# Mutating an antibody Fv against ribosome-binding factor A

The starting design was an antibody Fv modelled against ribosome-binding factor A from Bacillota. It sat across the target's N-terminal region and two nearby loops, with VL making most of the contacts. All structures and binding outcomes here were predicted by computation, not measured.

Target sequence: MGIRQEKINEQTQRELNEIIRSVKDYRITSVLFNITAARVSKDLSVAKIYYSALPTGKNAVDIKEINKGLVSANGYIRSELAKRLNLRITPKLTFEFDNTVEKAMHIEKVLKEIDDESINKQNS

Starting design: VH: QVKLVQSGAEVKKPGASVKVSCKASGYTFTDNNIAWVRQAPGQGLEWIGEINPKNGNANYAQKFQGRATMTADTSTSTVYMELSSLRSEDTAVYYCARIAGDKQAFDVWGQGTTVTVSS VL: DIQMTQSPSSLSASVGDRVTITCQASQDVSGYLNWYQQKPGKAPKLLIYYADSLESGVPSRFSGSGSGTDYTFTISSLQPEDIATYYCQQMLYTPVTFGGGTKVEIK

Modelled complex:
């Protein structure tokens, strides 16, 4: 049942957001990184971890490099998660880029372009 | 038929060690973790720990850390649990149980091994 | 450690009665809660897993329900062969912990 998994998913997300702050890989520390959701499988063997990444100042978002950083740090992240959750099984972590924020920003840009086109049409 | 068959009853003196075996058959031995649970006379069930027979990694309840050692022999499909520095409080029936990953439950149990610790 | 408080510790009922046993976990165990039956001199037997799933070969008079910290085990119509001690078990956190047991007897 989705309600039953809700607590473990929320707990996993919360702990991972804290753990990610201690990851030192530049491919992760160079962007505004956030865990947006966790989905722990019913058998506790795997968890899908959704993340967002936004540019910081000079640093653009490069998902390929971020994913390489996450692969490199995966063992550390999972080990820290195990210490914090005290679960009988600590799931294997797979990370997936969540582009919901980027999509929302794109939609706002498209809506602005449509509004500008409407204004121009009225003046035409 | 999935079966777990345990070694026979043991009588030990305080301070000795005991090693209980649990032979699995009827399934792929390395597919499932094996748990150990004990039950003192007239008492409830107490989890000792579990072992992954694929890689030999074991987790123990803190109470047994340092006294319990679990091993697996894939060539004989057998798990062992050794408990050292025995005391009279260790007198119990010791069970092995298979963990069904898809259920997160002990779906098959051994018949139990009575361990008696007395002077 | 997650404490599992099982109630009642014993009960006596007539054949055909509905029997209800409760299990309360000290923390939310997210439905990772199982029920076992143990007859005297025998190993425990899995009846219910993941709070409400019936194990294969277990009679349908046995059922489970609950979420979070509060779980219930029910025998809809008690039979003579149901004389046993019943245990709940949480399976989410280490160490794995069991309830204290409920001894069910026939009047």
């Amino acid at each position: 049942m989705g309600i039953r998994q809700e607590k473990i998913n929320e707990q996993t997300q919360r702990e991972l957001n804290e753990i990610i702050r201690s990851v030192k890989d530049y491919r992760i520390t160079s962007v505004l990184f956030n865990i947006t959701a966790a989905r722990v499988s019913k058998d506790l063997s795997v968890a899908k971890i959704y993340y967002s990444a936004l540019p910081t100042g000079k640093n653009a978002v490069d998902i390929k490099e971020i994913n390489k950083g996450l692969v490199s740090a995966n063992g550390y992240i999972r080990s820290e998660l195990a210490k914090r959750l005290n679960l009988r099984i600590t799931p294997k972590l797979t990370f997936e880029f969540d582009n919901t924020v980027e999509k929302a920003m794109h939609i706002e840009k498209v809506l602005k372009e449509i509004d500008d086109e409407s204004i121009n049409k009225q003046n035409s | 038929q999935v079966k777990l068959v345990q070694s026979g009853a043991e009588v030990k003196k305080p301070g000795a060690s005991v090693k209980v075996s649990c032979k699995a058959s009827g399934y792929t031995f390395t597919d499932n973790n094996i748990a150990w649970v004990r039950q003192a006379p007239g008492q409830g069930l107490e989890w000792i720990g579990e072992i992954n027979p694929k890689n030999g990694n074991a987790n123990y309840a803190q109470k047994f850390q340092g006294r319990a050692t679990m091993t697996a022999d894939t060539s004989t499909s057998t798990v062992y649990m050794e408990l050292s520095s025995l005391r009279s409080e260790d007198t119990a029936v010791y069970y092995c149980a298979r963990i069904a990953g898809d259920k997160q439950a002990f779906d098959v149990w051994g018949q139990g091994t009575t361990v008696t610790v007395s002077s | 450690d997650i404490q599992m408080t099982q109630s009642p510790s014993s009960l006596s009922a007539s054949v055909g009665d509905r029997v209800t046993i409760t299990c309360q976990a000290s923390q939310d165990v997210s439905g990772y809660l199982n029920w076992y039956q143990q007859k005297p001199g025998k190993a425990p037997k899995l009846l219910i897993y993941y709070a409400d799933s019936l194990e294969s070969g277990v009679p349908s008079r046995f059922s489970g329900s609950g979420s979070g910290t509060d779980y219930t085990f029910t025998i809809s119509s008690l039979q003579p062969e149901d004389i046993a001690t019943y245990y709940c078990q949480q399976m989410l956190y280490t160490p794995v912990t069991f309830g204290g047991g409920t001894k069910v007897e026939i009047k």

Numbering is sequential along each chain, and binder residues are marked VH or VL. CDR-L1 and CDR-L2 lay against target Arg4, Gln5, Lys7 and Lys42, while CDR-L3 ran along target Asn86 to Arg88. VH reached in toward target Asp43 and Arg88.

## Round 1: VH Gly101Val, VL Gly31Asp and VL Tyr93Met

VH Gly101 had grazed target Asp43, and VL Gly31 target Arg4. VL Tyr93 had hydrogen-bonded to target Gln11 and rested on Leu87. Predicted affinity fell, so the starting design remained the current lead.

The valine met target Asp43 and the aspartate formed a salt bridge with target Arg4, which lost its bond to the VL Gly66 backbone. The methionine lay against target Asn86 without keeping the tyrosine's contacts. The losses may have outweighed the gains, though no mutation was isolated.

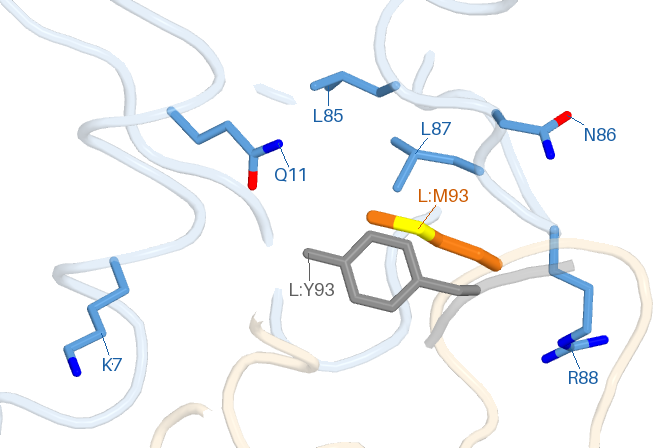
VL Tyr93Met near target Gln11, Asn86 and Leu87, with the old side chain gray, the new one orange and target residues blue. Here and below, any dashes link polar atoms that lie close in one sampled model; some don't hold up in repeat predictions, and the text doesn't count them.

## Round 2: VH Glu50Tyr, VH Gln104Lys and VL Ala51Tyr

VH Glu50 had formed a salt bridge with target Arg88, VH Gln104 had hydrogen-bonded to that arginine and the target Asp43 backbone, and VL Ala51 had brushed target Arg4. Computed binding went down sharply, and the mutations were dropped.

The variant could not be placed reliably. Removing an acid and adding a positive charge beside target Arg88 plausibly turned attraction into repulsion.

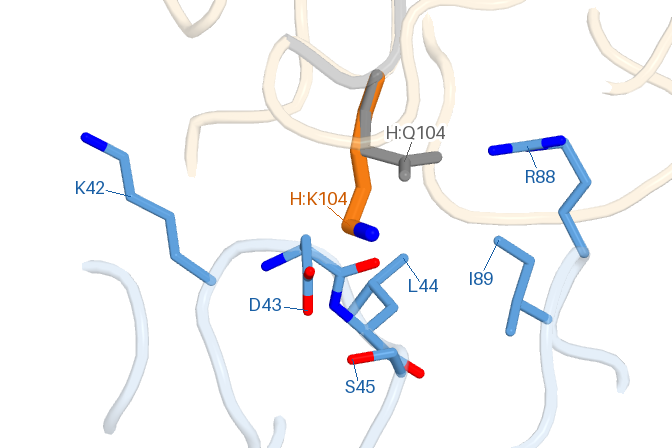
VH Gln104Lys, laid onto the earlier design's pose, near target Lys42, Asp43 and Arg88.

## Round 3: VL Tyr32Leu

VL Tyr32 had hydrogen-bonded to target Gln5 and the Lys42 backbone while lying against target Lys42 and Leu44. By the model, the leucine variant was far less likely to bind, and it was discarded.

No dependable complex emerged. Leucine is hydrophobic but lacks the ring and hydroxyl, so it probably could not link these parts of the target.

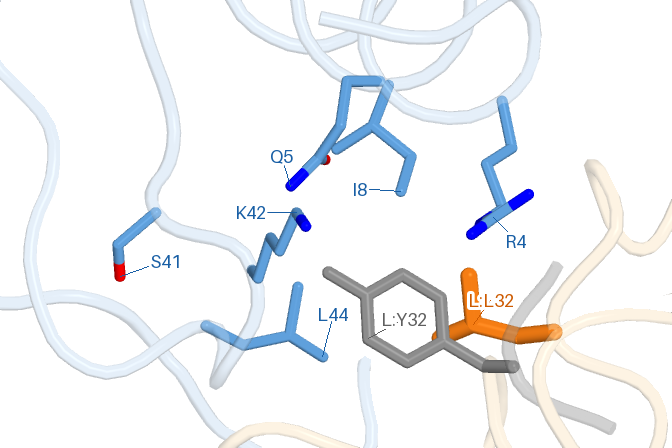
VL Tyr32Leu beside target Gln5, Lys42 and Leu44.

## Round 4: VL Tyr32Arg

Arginine replaced the same tyrosine among target Gln5, Lys42 and Leu44. The variant was far inferior by the score, leaving the current lead unchanged.

Arginine kept both hydrogen bonds and reached target Ile8, but lost the close fit against target Lys42 and Leu44. VH Gln104 also lost its bond to target Asp43. Hydrogen bonds alone apparently could not substitute for the ring.

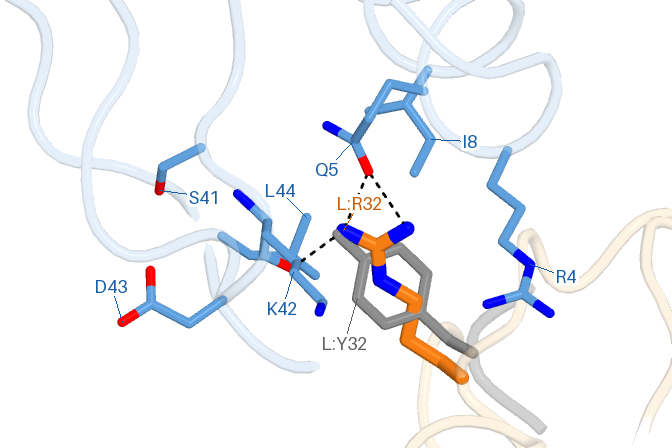
VL Tyr32Arg with target Gln5, Ile8, Lys42 and Leu44.

## Round 5: VH Ile99Leu

VH Ile99 had made only glancing contact with target Arg88. The mutation was predicted to be harmful and was not kept.

Leucine pressed against that arginine, and VL Leu92 gained contact with target Ile8. These added contacts did not explain the decline.

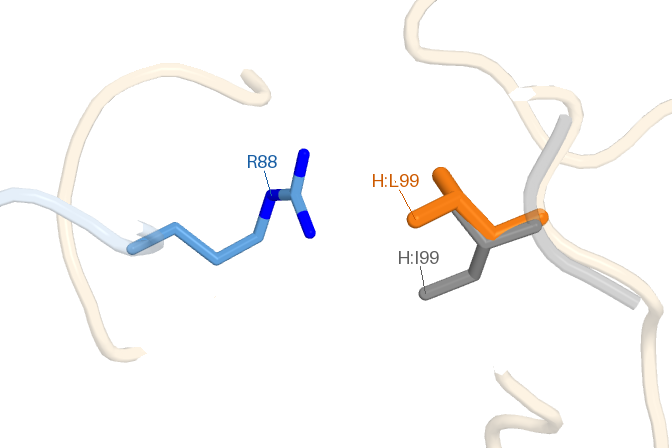
VH Ile99Leu next to target Arg88.

## Round 6: VH Ala100Ser, Gly101Ser and Phe106Met

Of these CDR-H3 residues, VH Gly101 had skimmed target Asp43, and the others had no steady target contact. Predicted affinity rose, and this variant became the current lead.

The contacts stayed essentially the same. An effect on the loop's shape or support was possible, but could not be assigned to any one mutation.

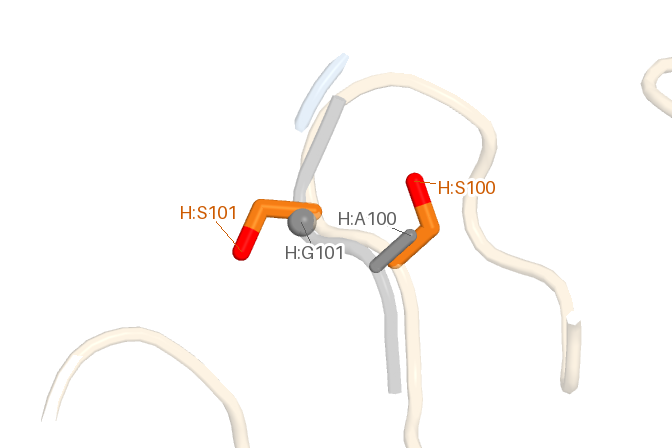
VH Gly101Ser and Ala100Ser, with no target residue close enough to be drawn.

## Round 7: VH Ser101Pro, VL Tyr32Gln and VL Tyr50Asp

VH Ser101 had grazed target Asp43, VL Tyr32 had held target Gln5, Lys42 and Leu44, and VL Tyr50 had leaned on target Arg4 and Lys42. Together the mutations were predicted to be very harmful, and none was retained.

The proline still grazed target Asp43, and the aspartate formed salt bridges with target Arg4 and Lys42, but the glutamine made only faint contacts. Given rounds 3 and 4, losing VL Tyr32 was a likely contributor.

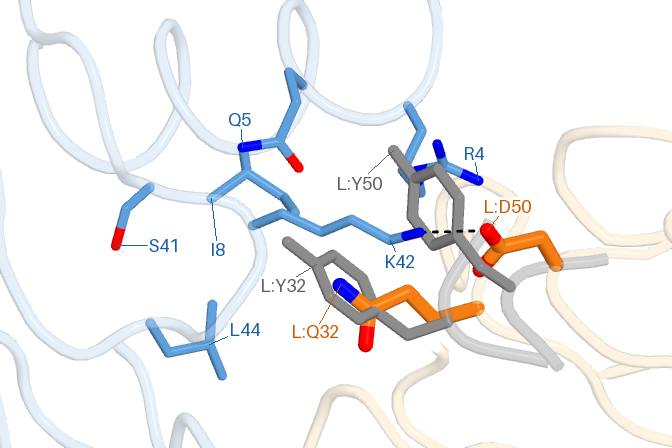
VL Tyr32Gln and Tyr50Asp near target Arg4, Gln5, Lys42 and Leu44.

## Round 8: VH Gln104Val

VH Gln104 had rested against target Asp43, hydrogen-bonding to its backbone and to target Arg88. Computed binding went up, and valine joined the current lead.

Valine only brushed target Lys42, Asp43 and Arg88. Elsewhere, VL Asp28 gained a salt bridge with target Lys7, and VL Ser30 and Tyr32 met target Ile8, while VL Gly66 lost its bond to target Arg4. The Fv may have settled differently, a benefit that could depend on the surrounding sequence.

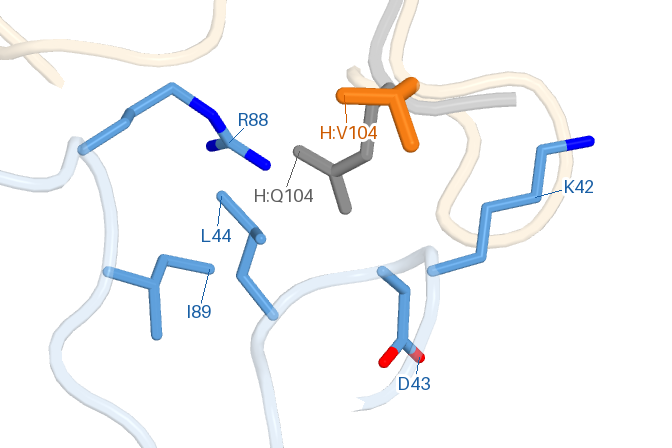
VH Gln104Val with target Lys42, Asp43 and Arg88.

## Round 9: VL Tyr50Thr

VL Tyr50 had lain against target Arg4 and Lys42, its backbone hydrogen-bonded to that arginine. The threonine variant was superior by the score and took over as the current lead.

Threonine and VL Tyr32 both contacted target Ile3. VL Ser30 gained a backbone-to-backbone hydrogen bond with target Arg4, and VL Asp52 traded its salt bridge with that arginine for a bond to the target Gly2 backbone. The smaller side chain probably made room for the target's N-terminus to rearrange.

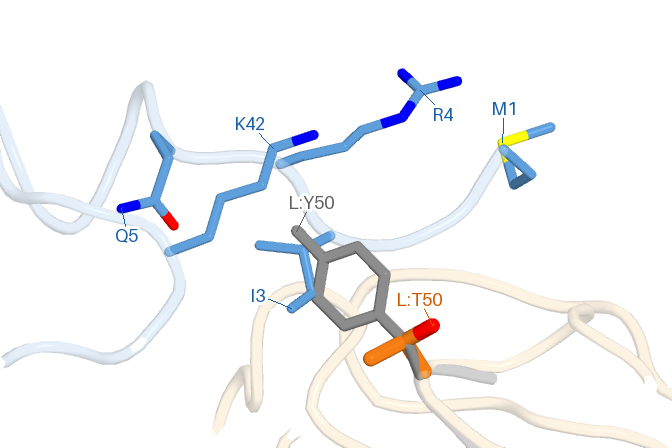
VL Tyr50Thr near target Ile3, Arg4 and Lys42.

## Round 10: VH Ile99His, VH Val104Ile and VL Asp28Glu

By now VH Ile99 rested on target Arg88, VH Val104 lightly touched target Ile3, Lys42, Asp43 and Arg88, and VL Asp28 paired with target Lys7. Predicted affinity fell, so the current lead stood.

Histidine added a hydrogen bond to target Arg88, and isoleucine fitted closer to target Lys42 and Asp43. Glutamate still touched target Lys7, but without the salt bridge. That loss, or the cost of burying a polar histidine, may have contributed.

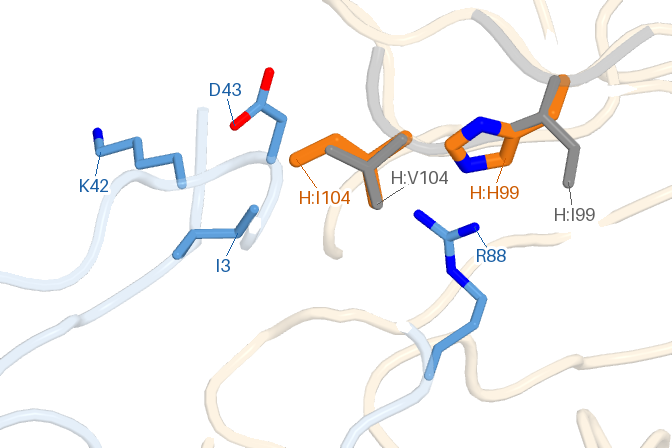
VH Val104Ile and Ile99His with target Ile3, Lys42, Asp43 and Arg88.

## Round 11: VL Thr50Ser

VL Thr50 had sat against target Ile3. The mutation was predicted to be harmless but no real gain, so threonine stayed.

Serine kept the contact, suggesting that threonine's extra methyl group mattered little.

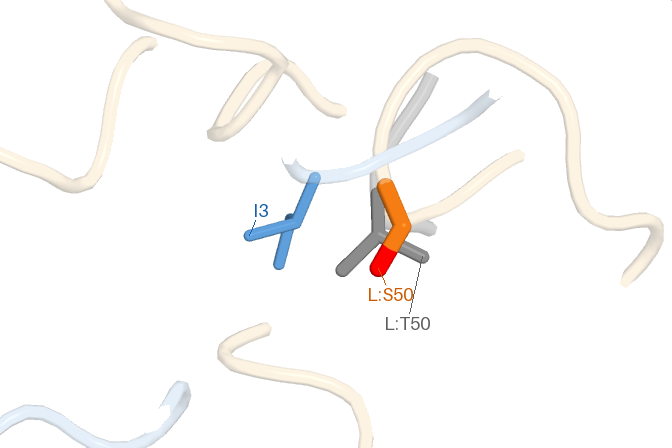
VL Thr50Ser beside target Ile3.

## Round 12: VL Leu92Glu

VL Leu92 had nestled among target Ile8, Leu44 and Leu87, its backbone bonded to that of target Arg88. Computed binding went down steeply, and leucine was retained.

The model found no convincing placement. Glutamate probably paid heavily for bringing a charge into this hydrophobic patch, where it would have to shed water.

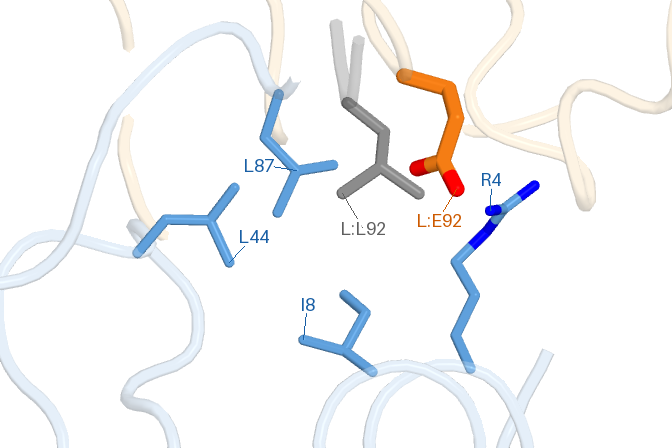
VL Leu92Glu among target Ile8, Leu44 and Leu87.

## Round 13: VH Glu50Arg, VH Ser101Arg and VL Ser30Asp

VH Glu50 had paired with target Arg88, VH Ser101 had skimmed target Asp43, and VL Ser30 had shared a backbone hydrogen bond with target Arg4. The model rated the variant far less likely to bind, and it was set aside.

Its position on the target was uncertain. Charge reversal beside target Arg88 was a plausible cause, echoing round 2, although VH Glu50 was never mutated alone.

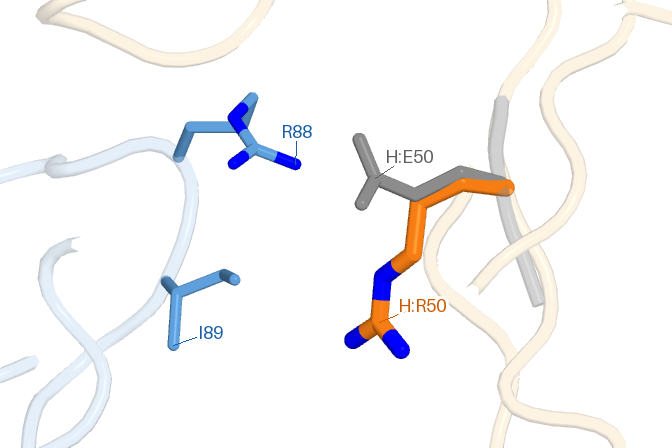
VH Glu50Arg, laid onto the earlier design's pose, near target Arg88 and Ile89.

## Round 14: VL Tyr32Asn

VL Tyr32 now touched target Ile3, Ile8, Lys42 and Leu44 and still made its hydrogen bonds. With asparagine, predicted affinity fell a long way, and tyrosine stayed.

Asparagine only grazed target Ile8, and VL Asp52 lost its bond to target Gly2. The short amide seemed unable to fill the ring's space.

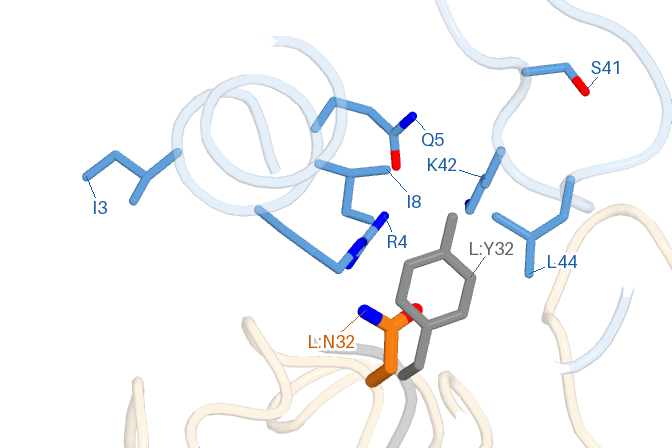
VL Tyr32Asn with target Ile3, Gln5, Ile8, Lys42 and Leu44.

## Round 15: VH Val104Gln

This mutation restored the original glutamine where VH Val104 had loosely contacted target Ile3, Lys42, Asp43 and Arg88. Computed binding was about unchanged, and the current lead kept valine.

Glutamine again rested on target Asp43 and hydrogen-bonded to target Arg88. Valine's earlier advantage had apparently faded once VL Tyr50Thr was present.

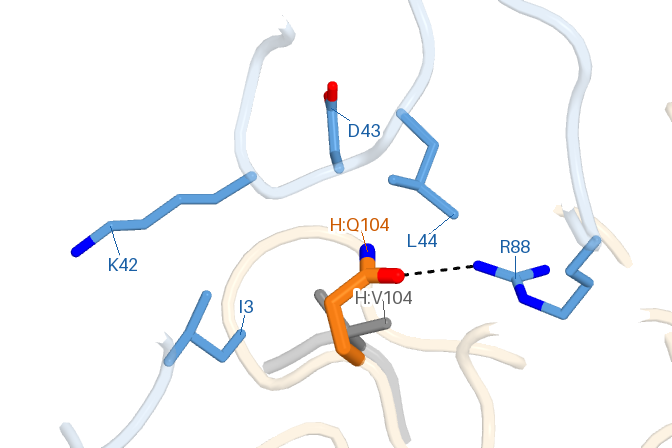
VH Val104Gln near target Lys42, Asp43 and Arg88.

## The final design and what the target wants

The overall best came from round 9 and was far superior to the start by the score. It carried VH Ala100Ser, Gly101Ser, Gln104Val and Phe106Met, plus VL Tyr50Thr, and its interface was predicted with confidence.

Final design: VH: QVKLVQSGAEVKKPGASVKVSCKASGYTFTDNNIAWVRQAPGQGLEWIGEINPKNGNANYAQKFQGRATMTADTSTSTVYMELSSLRSEDTAVYYCARISSDKVAMDVWGQGTTVTVSS VL: DIQMTQSPSSLSASVGDRVTITCQASQDVSGYLNWYQQKPGKAPKLLIYTADSLESGVPSRFSGSGSGTDYTFTISSLQPEDIATYYCQQMLYTPVTFGGGTKVEIK

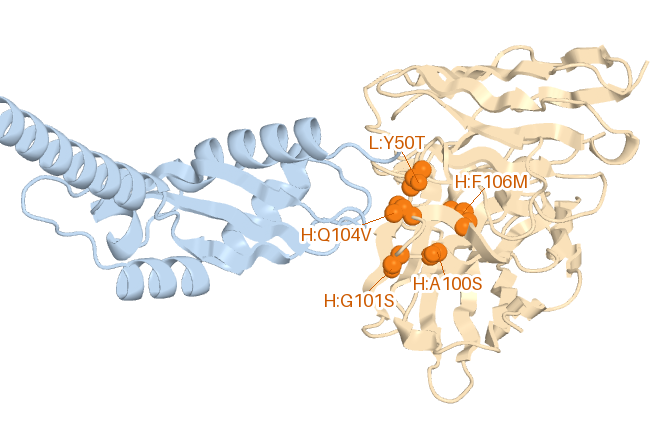
The whole final complex, with the target pale blue, the binder pale orange and side chains that differ from the start as orange spheres.

The predictions favored tyrosine at VL 32, combining a broad ring with hydrogen bonding, and hydrophobic leucine at VL 92 against target Ile8, Leu44 and Leu87. Less directly, they supported acids at VH 50 and VL 28, facing target Arg88 and Lys7. They preferred small threonine or serine at VL 50 beside target Ile3, isoleucine at VH 99, and VH Ser100, Ser101 and Met106 as a set. VH 104 ultimately accepted valine or glutamine.

They argued against replacing VL Tyr32, putting a charge at VL 92, and probably placing positive residues near target Arg88. Extra contacts or salt bridges did not by themselves ensure higher predicted affinity.